The target is a PRC-barrel domain-containing protein from a Chloroflexota bacterium, and the sequence used may represent a single domain.

Target sequence: MDGNELEEEREVAWLAMPEKAPVLGQSGEEIGRMEELLGDKEDDIFHGIVLKLARGGHKVEVAADRIPKITTRRIYTDLTADELEHLPPIK

Starting minibinder, 94 residues: SMLKILEKLIKLFKEKGADIRLAIYDLEKPVKGKVIPEYSILKKRDGYLIHVLIDIFDGNLLYNLVVRKFVKEKEEAKKISKEWKKLVKNIINQ

Modelled complex:
């Protein structure tokens, strides 16, 4: 099923994550775009993502623990604005 | 039938002590009956979350079944995920 034309947003597994997916913070605000998927493909374990922040454009790592849901359209996190300001950049 | 497969999967995962969530979607175009499982393990702060997502297409309905179970050790998670793959395949291929 081609996810681009679906009206309904449904939860998907991490390997089905949309390329360059929008990433939402706890309040539902778009905080950036997924840049890179982090995982152990040999063991099929999701570790998290590299998030390219909309503000500033630098990249941060977001652990899977902070990503409660991935859908056909976007990635949901529980990151707060305060936490975003204090995440260490990674490139 | 697709509903019988759904019922068997729910029963299986309840017996395994898993957390189960079901969402139902209306499809614009009908899809011939099929079942698509996806398996993963999510690295968590205190362990590993075994995650199974099963899409069951039945005409104009899509059943999105999400199954989760937390375990502390990586090798336990891998073992259970492999076991669940076999059990799910048996139910789907009956």
């Amino acid at each position: 099923m081609d996810g681009n034309e679906l009206e309904e947003e449904r939860e998907v597994a991490w390997l089905a994550m949309p390329e360059k997916a929008p990433v939402l913070g706890q309040s539902g605000e778009e905080i950036g775009r997924m840049e890179e998927l982090l995982g152990d493909k040999e063991d099929d374990i999701f570790h998290g993502i590299v998030l390219k922040l909309a503000r500033g454009g630098h990249k941060v790592e977001v652990a899977a623990d902070r990503i409660p849901k991935i859908t056909t359209r976007r990635i949901y996190t529980d990151l707060t604005a305060d936490e975003l300001e204090h995440l260490p950049p990674i490139k | 039938s697709m509903l019988k497969i759904l019922e068997k999967l729910i029963k299986l995962f309840k017996e395994k002590g898993a957390d189960i969530r079901l969402a139902i979607y209306d499809l614009e175009k009908p899809v011939k009956g099929k079942v698509i499982p996806e398996y993963s393990i999510l690295k968590k702060r205190d362990g590993y979350l075994i995650h199974v997502l099963i899409d069951i297409f039945d005409g104009n309905l899509l059943y999105n079944l999400v199954v989760r179970k937390f375990v502390k050790e990586k090798e336990e998670a891998k073992k259970i995920s492999k076991e669940w793959k076999k059990l799910v395949k048996n139910i789907i291929n009956q």

The target site comprised a strand from Asp44 to His47, the adjoining Asp43, a largely acidic loop between Leu6 and Ala16, and a loop around Ala64 and Asp65. The binder paired its second strand with the target strand. All structures and effects on binding came from computation, and none was measured. Each round tested one substitution in the current lead, initially the starting design, and only improvements were carried forward.

## Round 1: R21F

Binder Arg21, in the first strand, had no consistent contact with the target. R21F left computed binding about the same. Phenylalanine made no lasting contact either, suggesting a position outside the interface.

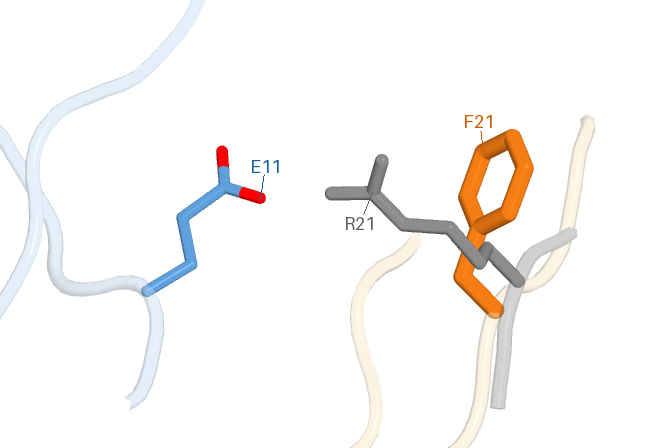
R21F near target Glu11, with the old side chain gray, the new one orange and target residues blue. Only one of the repeated predictions is pictured each time, with dashes for its possible hydrogen bonds; the text counts only contacts that most of the models share.

## Round 2: L62S

L62S replaced a fourth-strand leucine that only grazed target Arg10. The variant scored level with the current lead. Serine made no regular contact, and binder Tyr25 lost its hydrogen bond to the backbone of target Glu9, apparently at little cost.

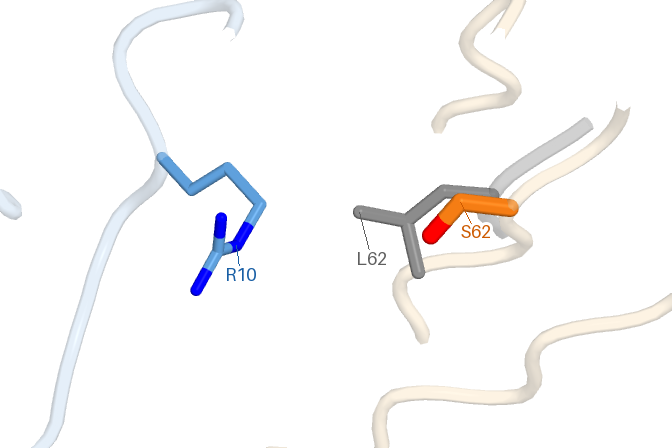
L62S beside target Arg10.

## Round 3: I41E

Binder Ile41, in the second strand, formed backbone hydrogen bonds with target Asp44 and Phe46 and rested against Ile45. With I41E, the design was predicted to bind more weakly. No reliable binding arrangement emerged. Glutamate probably sacrificed hydrophobic packing while bringing negative charge to an acidic surface.

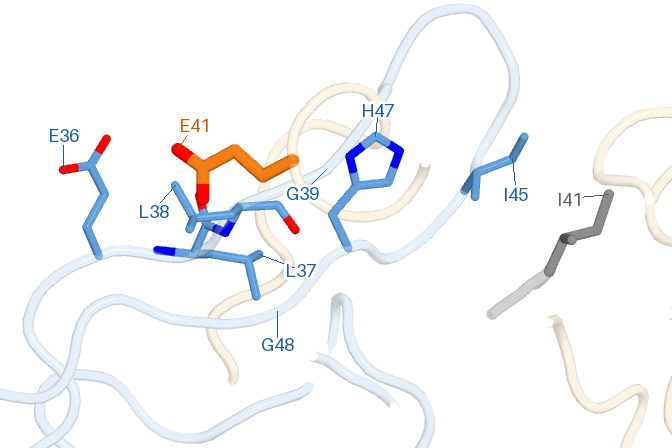
I41E overlaid on the earlier design's pose, with target Glu36, Leu37, Leu38, Gly39, Ile45, His47 and Gly48.

## Round 4: D26N

D26N neutralized a first-strand aspartate in marginal contact with target Glu8. Computed binding held steady. Asparagine kept that faint contact, so any repulsion from the original charge was probably minor.

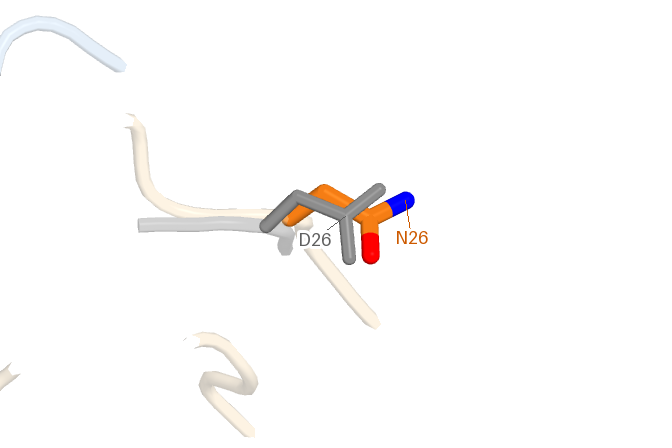
D26N, with no target residue near enough to be drawn.

## Round 5: E28L

Binder Glu28 lay in a loop and had no regular target partner. E28L was about as likely to bind as the current lead, by the model. Leucine brushed target Asn4, presumably too lightly to matter.

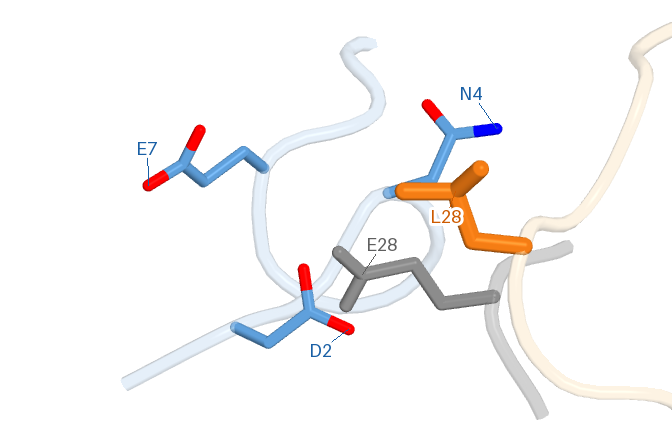
E28L with target Asp2, Asn4 and Glu7.

## Round 6: N64R

N64R put arginine in place of a fourth-strand asparagine that lightly touched target Glu11. Computed binding went down, and the binder could not be placed with confidence. Although positive charge might seem suited to this acidic loop, the longer side chain may have crowded it or repelled target Arg10.

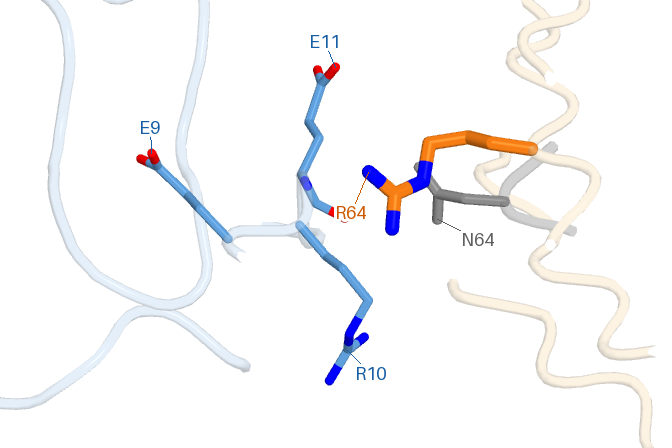
N64R with target Glu9, Arg10 and Glu11.

## Round 7: L53Y

Binder Leu53, in the third strand, lay against target Glu11 and Val12. L53Y scored on a par with the current lead. Tyrosine kept both contacts and reached target Ala13, while binder Glu38 stopped packing there, so gain and loss may have cancelled.

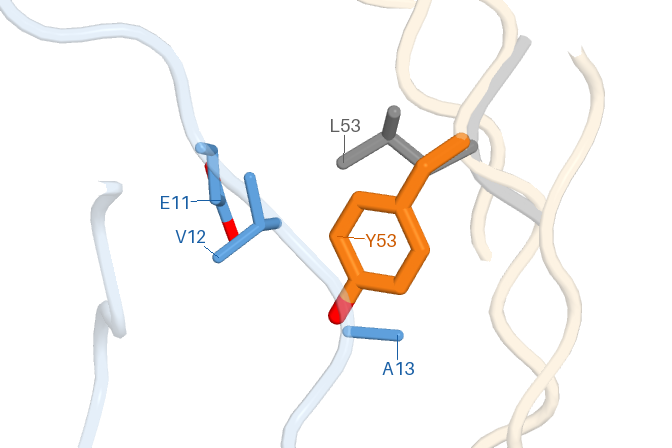
L53Y with target Glu11, Val12 and Ala13.

## Round 8: K43R

In the second strand, binder Lys43 shared a backbone hydrogen bond with target Phe46 and leaned on His47. K43R made no appreciable difference to predicted binding. Arginine preserved both interactions, consistent with its similarly long, flexible, positive side chain.

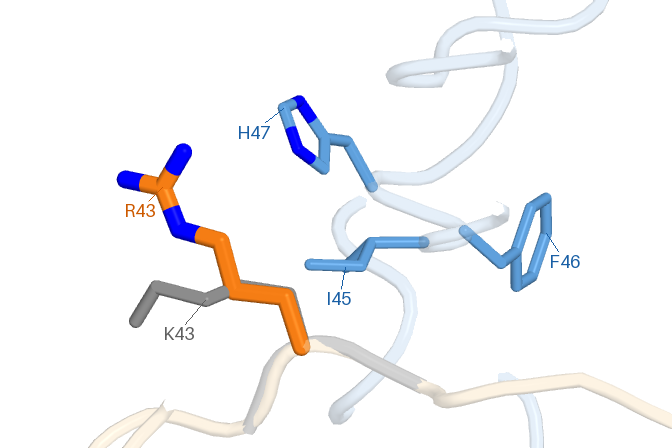
K43R with target Ile45, Phe46 and His47.

## Round 9: K74H

From the second helix, binder Lys74 formed a salt bridge with target Asp43 and packed against Ile45. The K74H variant was less likely to bind, by the model, and its placement was uncertain. Histidine, shorter and more rigid, may have been unable to follow lysine's path across the target surface.

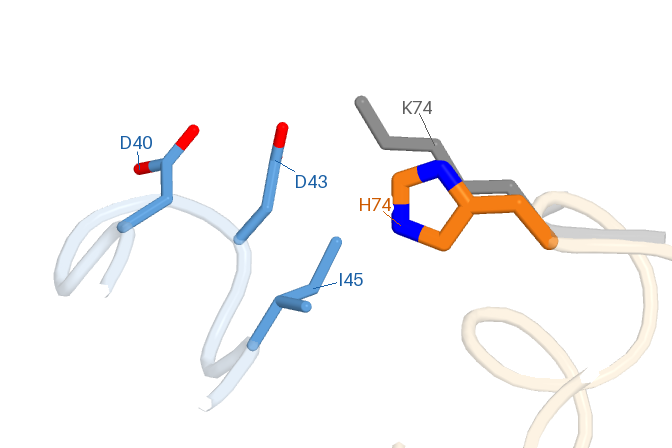
K74H with target Asp40, Asp43 and Ile45.

## Round 10: R21N

R21N placed a small polar residue at binder Arg21, which lacked a stable target contact. Computed binding was essentially unchanged. Asparagine also found no partner, and the hydrogen bond from binder Tyr25 to target Glu9 disappeared. Position 21 appeared indifferent to the chemistries tried.

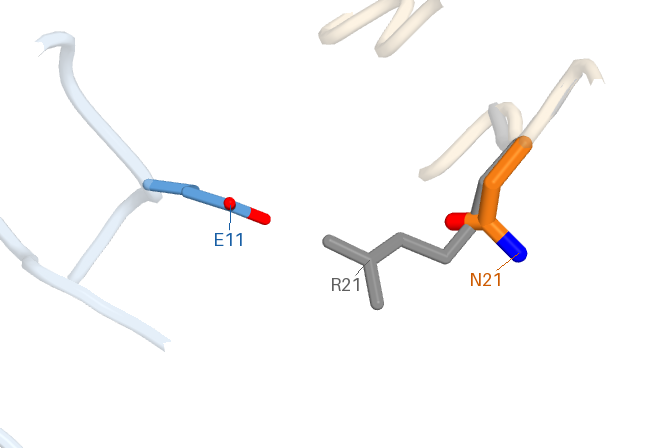
R21N near target Glu11.

## Round 11: Y48F

Binder Tyr48, in the third strand, sat against target Ile45. Y48F scored about the same as the current lead. Phenylalanine retained the contact, implying that the ring supplied the packing and the hydroxyl was dispensable.

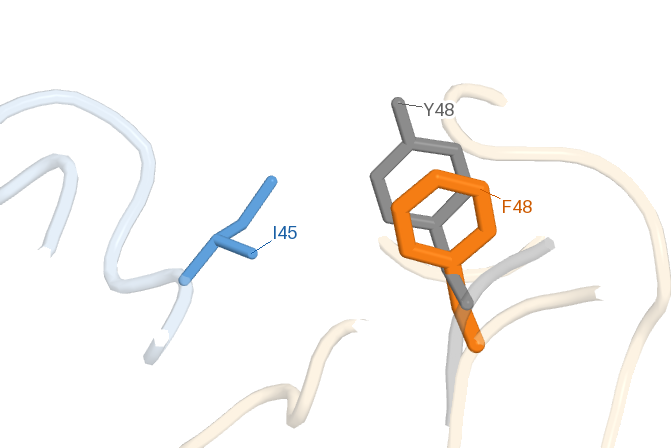
Y48F beside target Ile45.

## Round 12: D26K

D26K reversed the charge of binder Asp26, which skimmed target Glu8. Predicted binding stayed about where it was. Lysine formed no persistent contact, suggesting that a complementary charge offered little at this peripheral position.

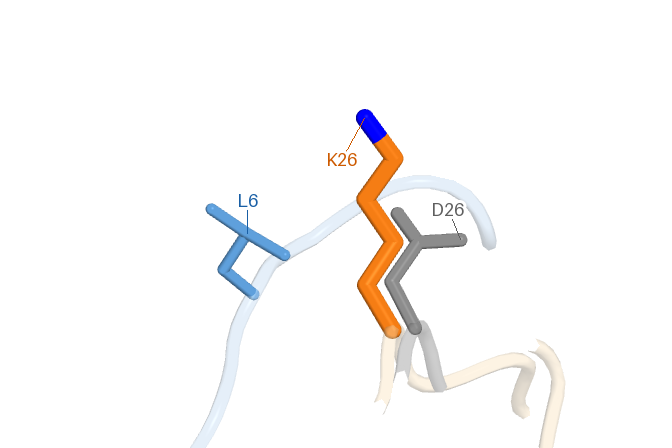
D26K near target Leu6.

## Round 13: L42N

Binder Leu42, in the second strand, packed against target Phe46. The L42N variant was predicted to bind more tightly and became the current lead. Asparagine kept the Phe46 contact, while binder Lys74 lost its salt bridge to target Asp43. These contacts did not explain the gain, but they suggested that the bridge was not essential.

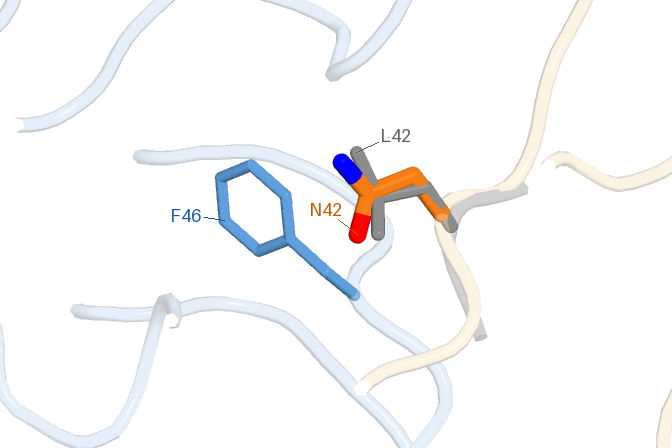
L42N beside target Phe46.

## Round 14: E28H

In the L42N lead, binder Glu28 made slight contact with target Glu8. Adding E28H left computed binding much the same. Histidine had no lasting partner, again suggesting that this loop position contributed little.

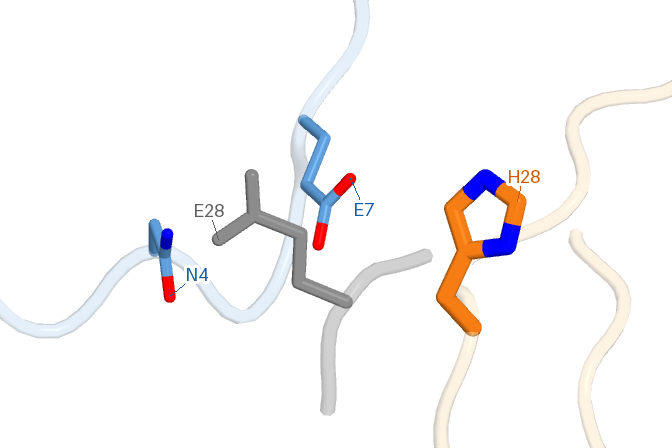
E28H with target Asn4 and Glu7.

## Round 15: K43Y

K43Y introduced an aromatic ring where binder Lys43 paired with the backbone of target Phe46 and contacted His47. The variant scored far below the current lead and yielded no dependable complex. Because arginine had been tolerated, the position probably needed flexibility, positive charge or both.

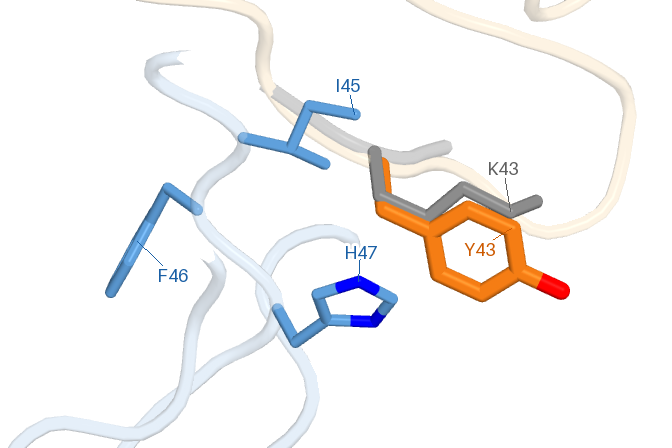
K43Y with target Ile45, Phe46 and His47.

## Round 16: S40G

Binder Ser40, in the second strand, made glancing contacts with target Ala13, Trp14 and Asp44. Computed binding went up with S40G, making L42N+S40G the current lead. Glycine retained only the light Asp44 contact, and binder His51 lost a hydrogen bond to target Glu11. Removing the side chain may have eased a tight fit, although the contacts gave no clear explanation.

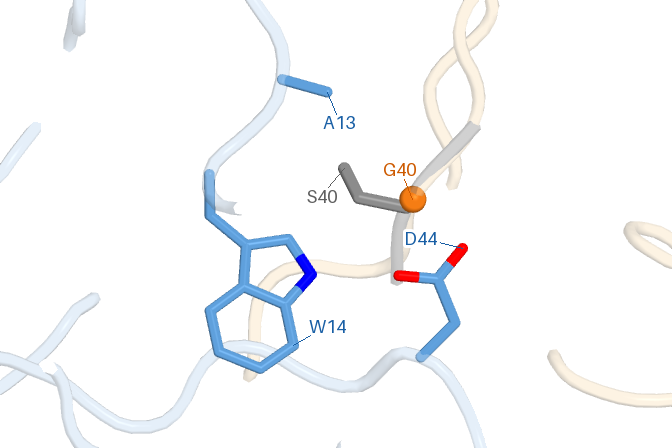
S40G with target Ala13, Trp14 and Asp44.

## Round 17: I41L

I41L changed the branching of binder Ile41, which lay on target Ile45 and paired with the backbones of Asp44 and Phe46. The variant was predicted to bind far more weakly.

Leucine kept the backbone bonds but packed against target Asp44 instead of Ile45, and the binder shifted. Binder Val66 gained contact with target Glu11, whereas binder Lys44 and Arg45 lost their hydrogen bonds to target Ala64 and Asp65, respectively. Together with I41E, this suggested that isoleucine's shape helped seat the strand and that hydrophobicity alone was insufficient.

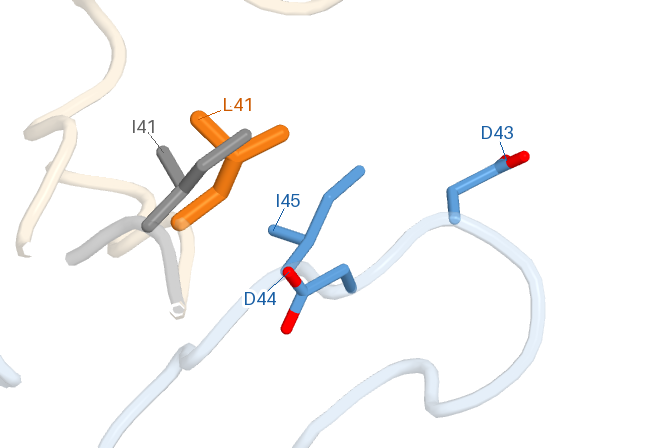
I41L with target Asp43, Asp44 and Ile45.

## Round 18: L53V

L53V shortened binder Leu53, which in the current lead touched target Glu11, Val12 and Ala13. The variant scored far above that lead and replaced it.

Valine contacted only target Val12 and Ala13. Binder His51 regained its hydrogen bond to target Glu11, and binder Tyr25 gained a hydrogen bond to the backbone of target Glu9 and packing against Arg10. Unlike leucine or tyrosine, valine is compact and branches next to the backbone, which may have steadied the strand and let the target loop settle against neighboring binder residues.

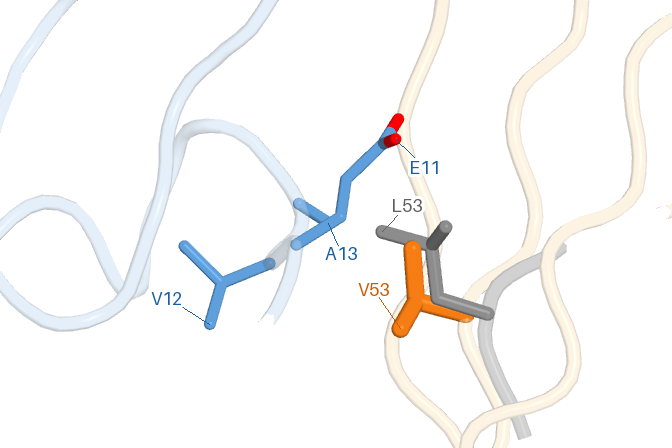
L53V with target Glu11, Val12 and Ala13.

## Final design

The best design was L42N+S40G+L53V. It was predicted to bind far more tightly than the starting design, and its interface was modelled with confidence.

Final sequence: SMLKILEKLIKLFKEKGADIRLAIYDLEKPVKGKVIPEYGINKKRDGYLIHVVIDIFDGNLLYNLVVRKFVKEKEEAKKISKEWKKLVKNIINQ

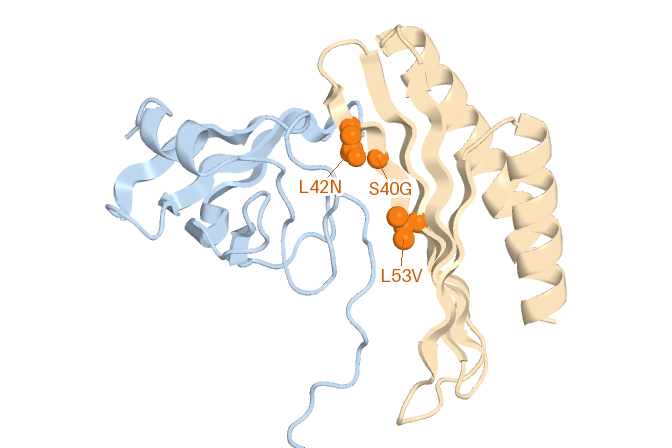
The final complex, with the target pale blue, the binder pale orange and the side chains changed by L42N+S40G+L53V as orange spheres.

## What the predictions favored

The predictions favored a binder strand paired with the backbone of target Asp44 and Phe46 through binder positions 41 and 43, with further hydrogen bonds to target Ala64 and Asp65. Along it, they preferred glycine at 40, isoleucine at 41, asparagine over leucine at 42, and lysine or arginine at 43. An aromatic ring at binder position 48 and lysine at 74 joined Ile41 around target Ile45.

Against the target's acidic loop, compact valine was preferred at binder position 53, alongside hydrogen bonds from binder Tyr25, Glu38, His51 and Asn64. Binder Asp55, Lys78 and Lys85 formed salt bridges with target Arg10, Asp43 and Asp44, respectively, although no round tested them.

Substitutions at binder positions 21, 26, 28 and 62 mattered little, and neither attempt to add positive charge, at 26 or 64, improved computed binding despite the target's acidity. By the model, the residues to avoid were glutamate at 41, arginine at 64, histidine at 74 and, above all, leucine at 41 and tyrosine at 43.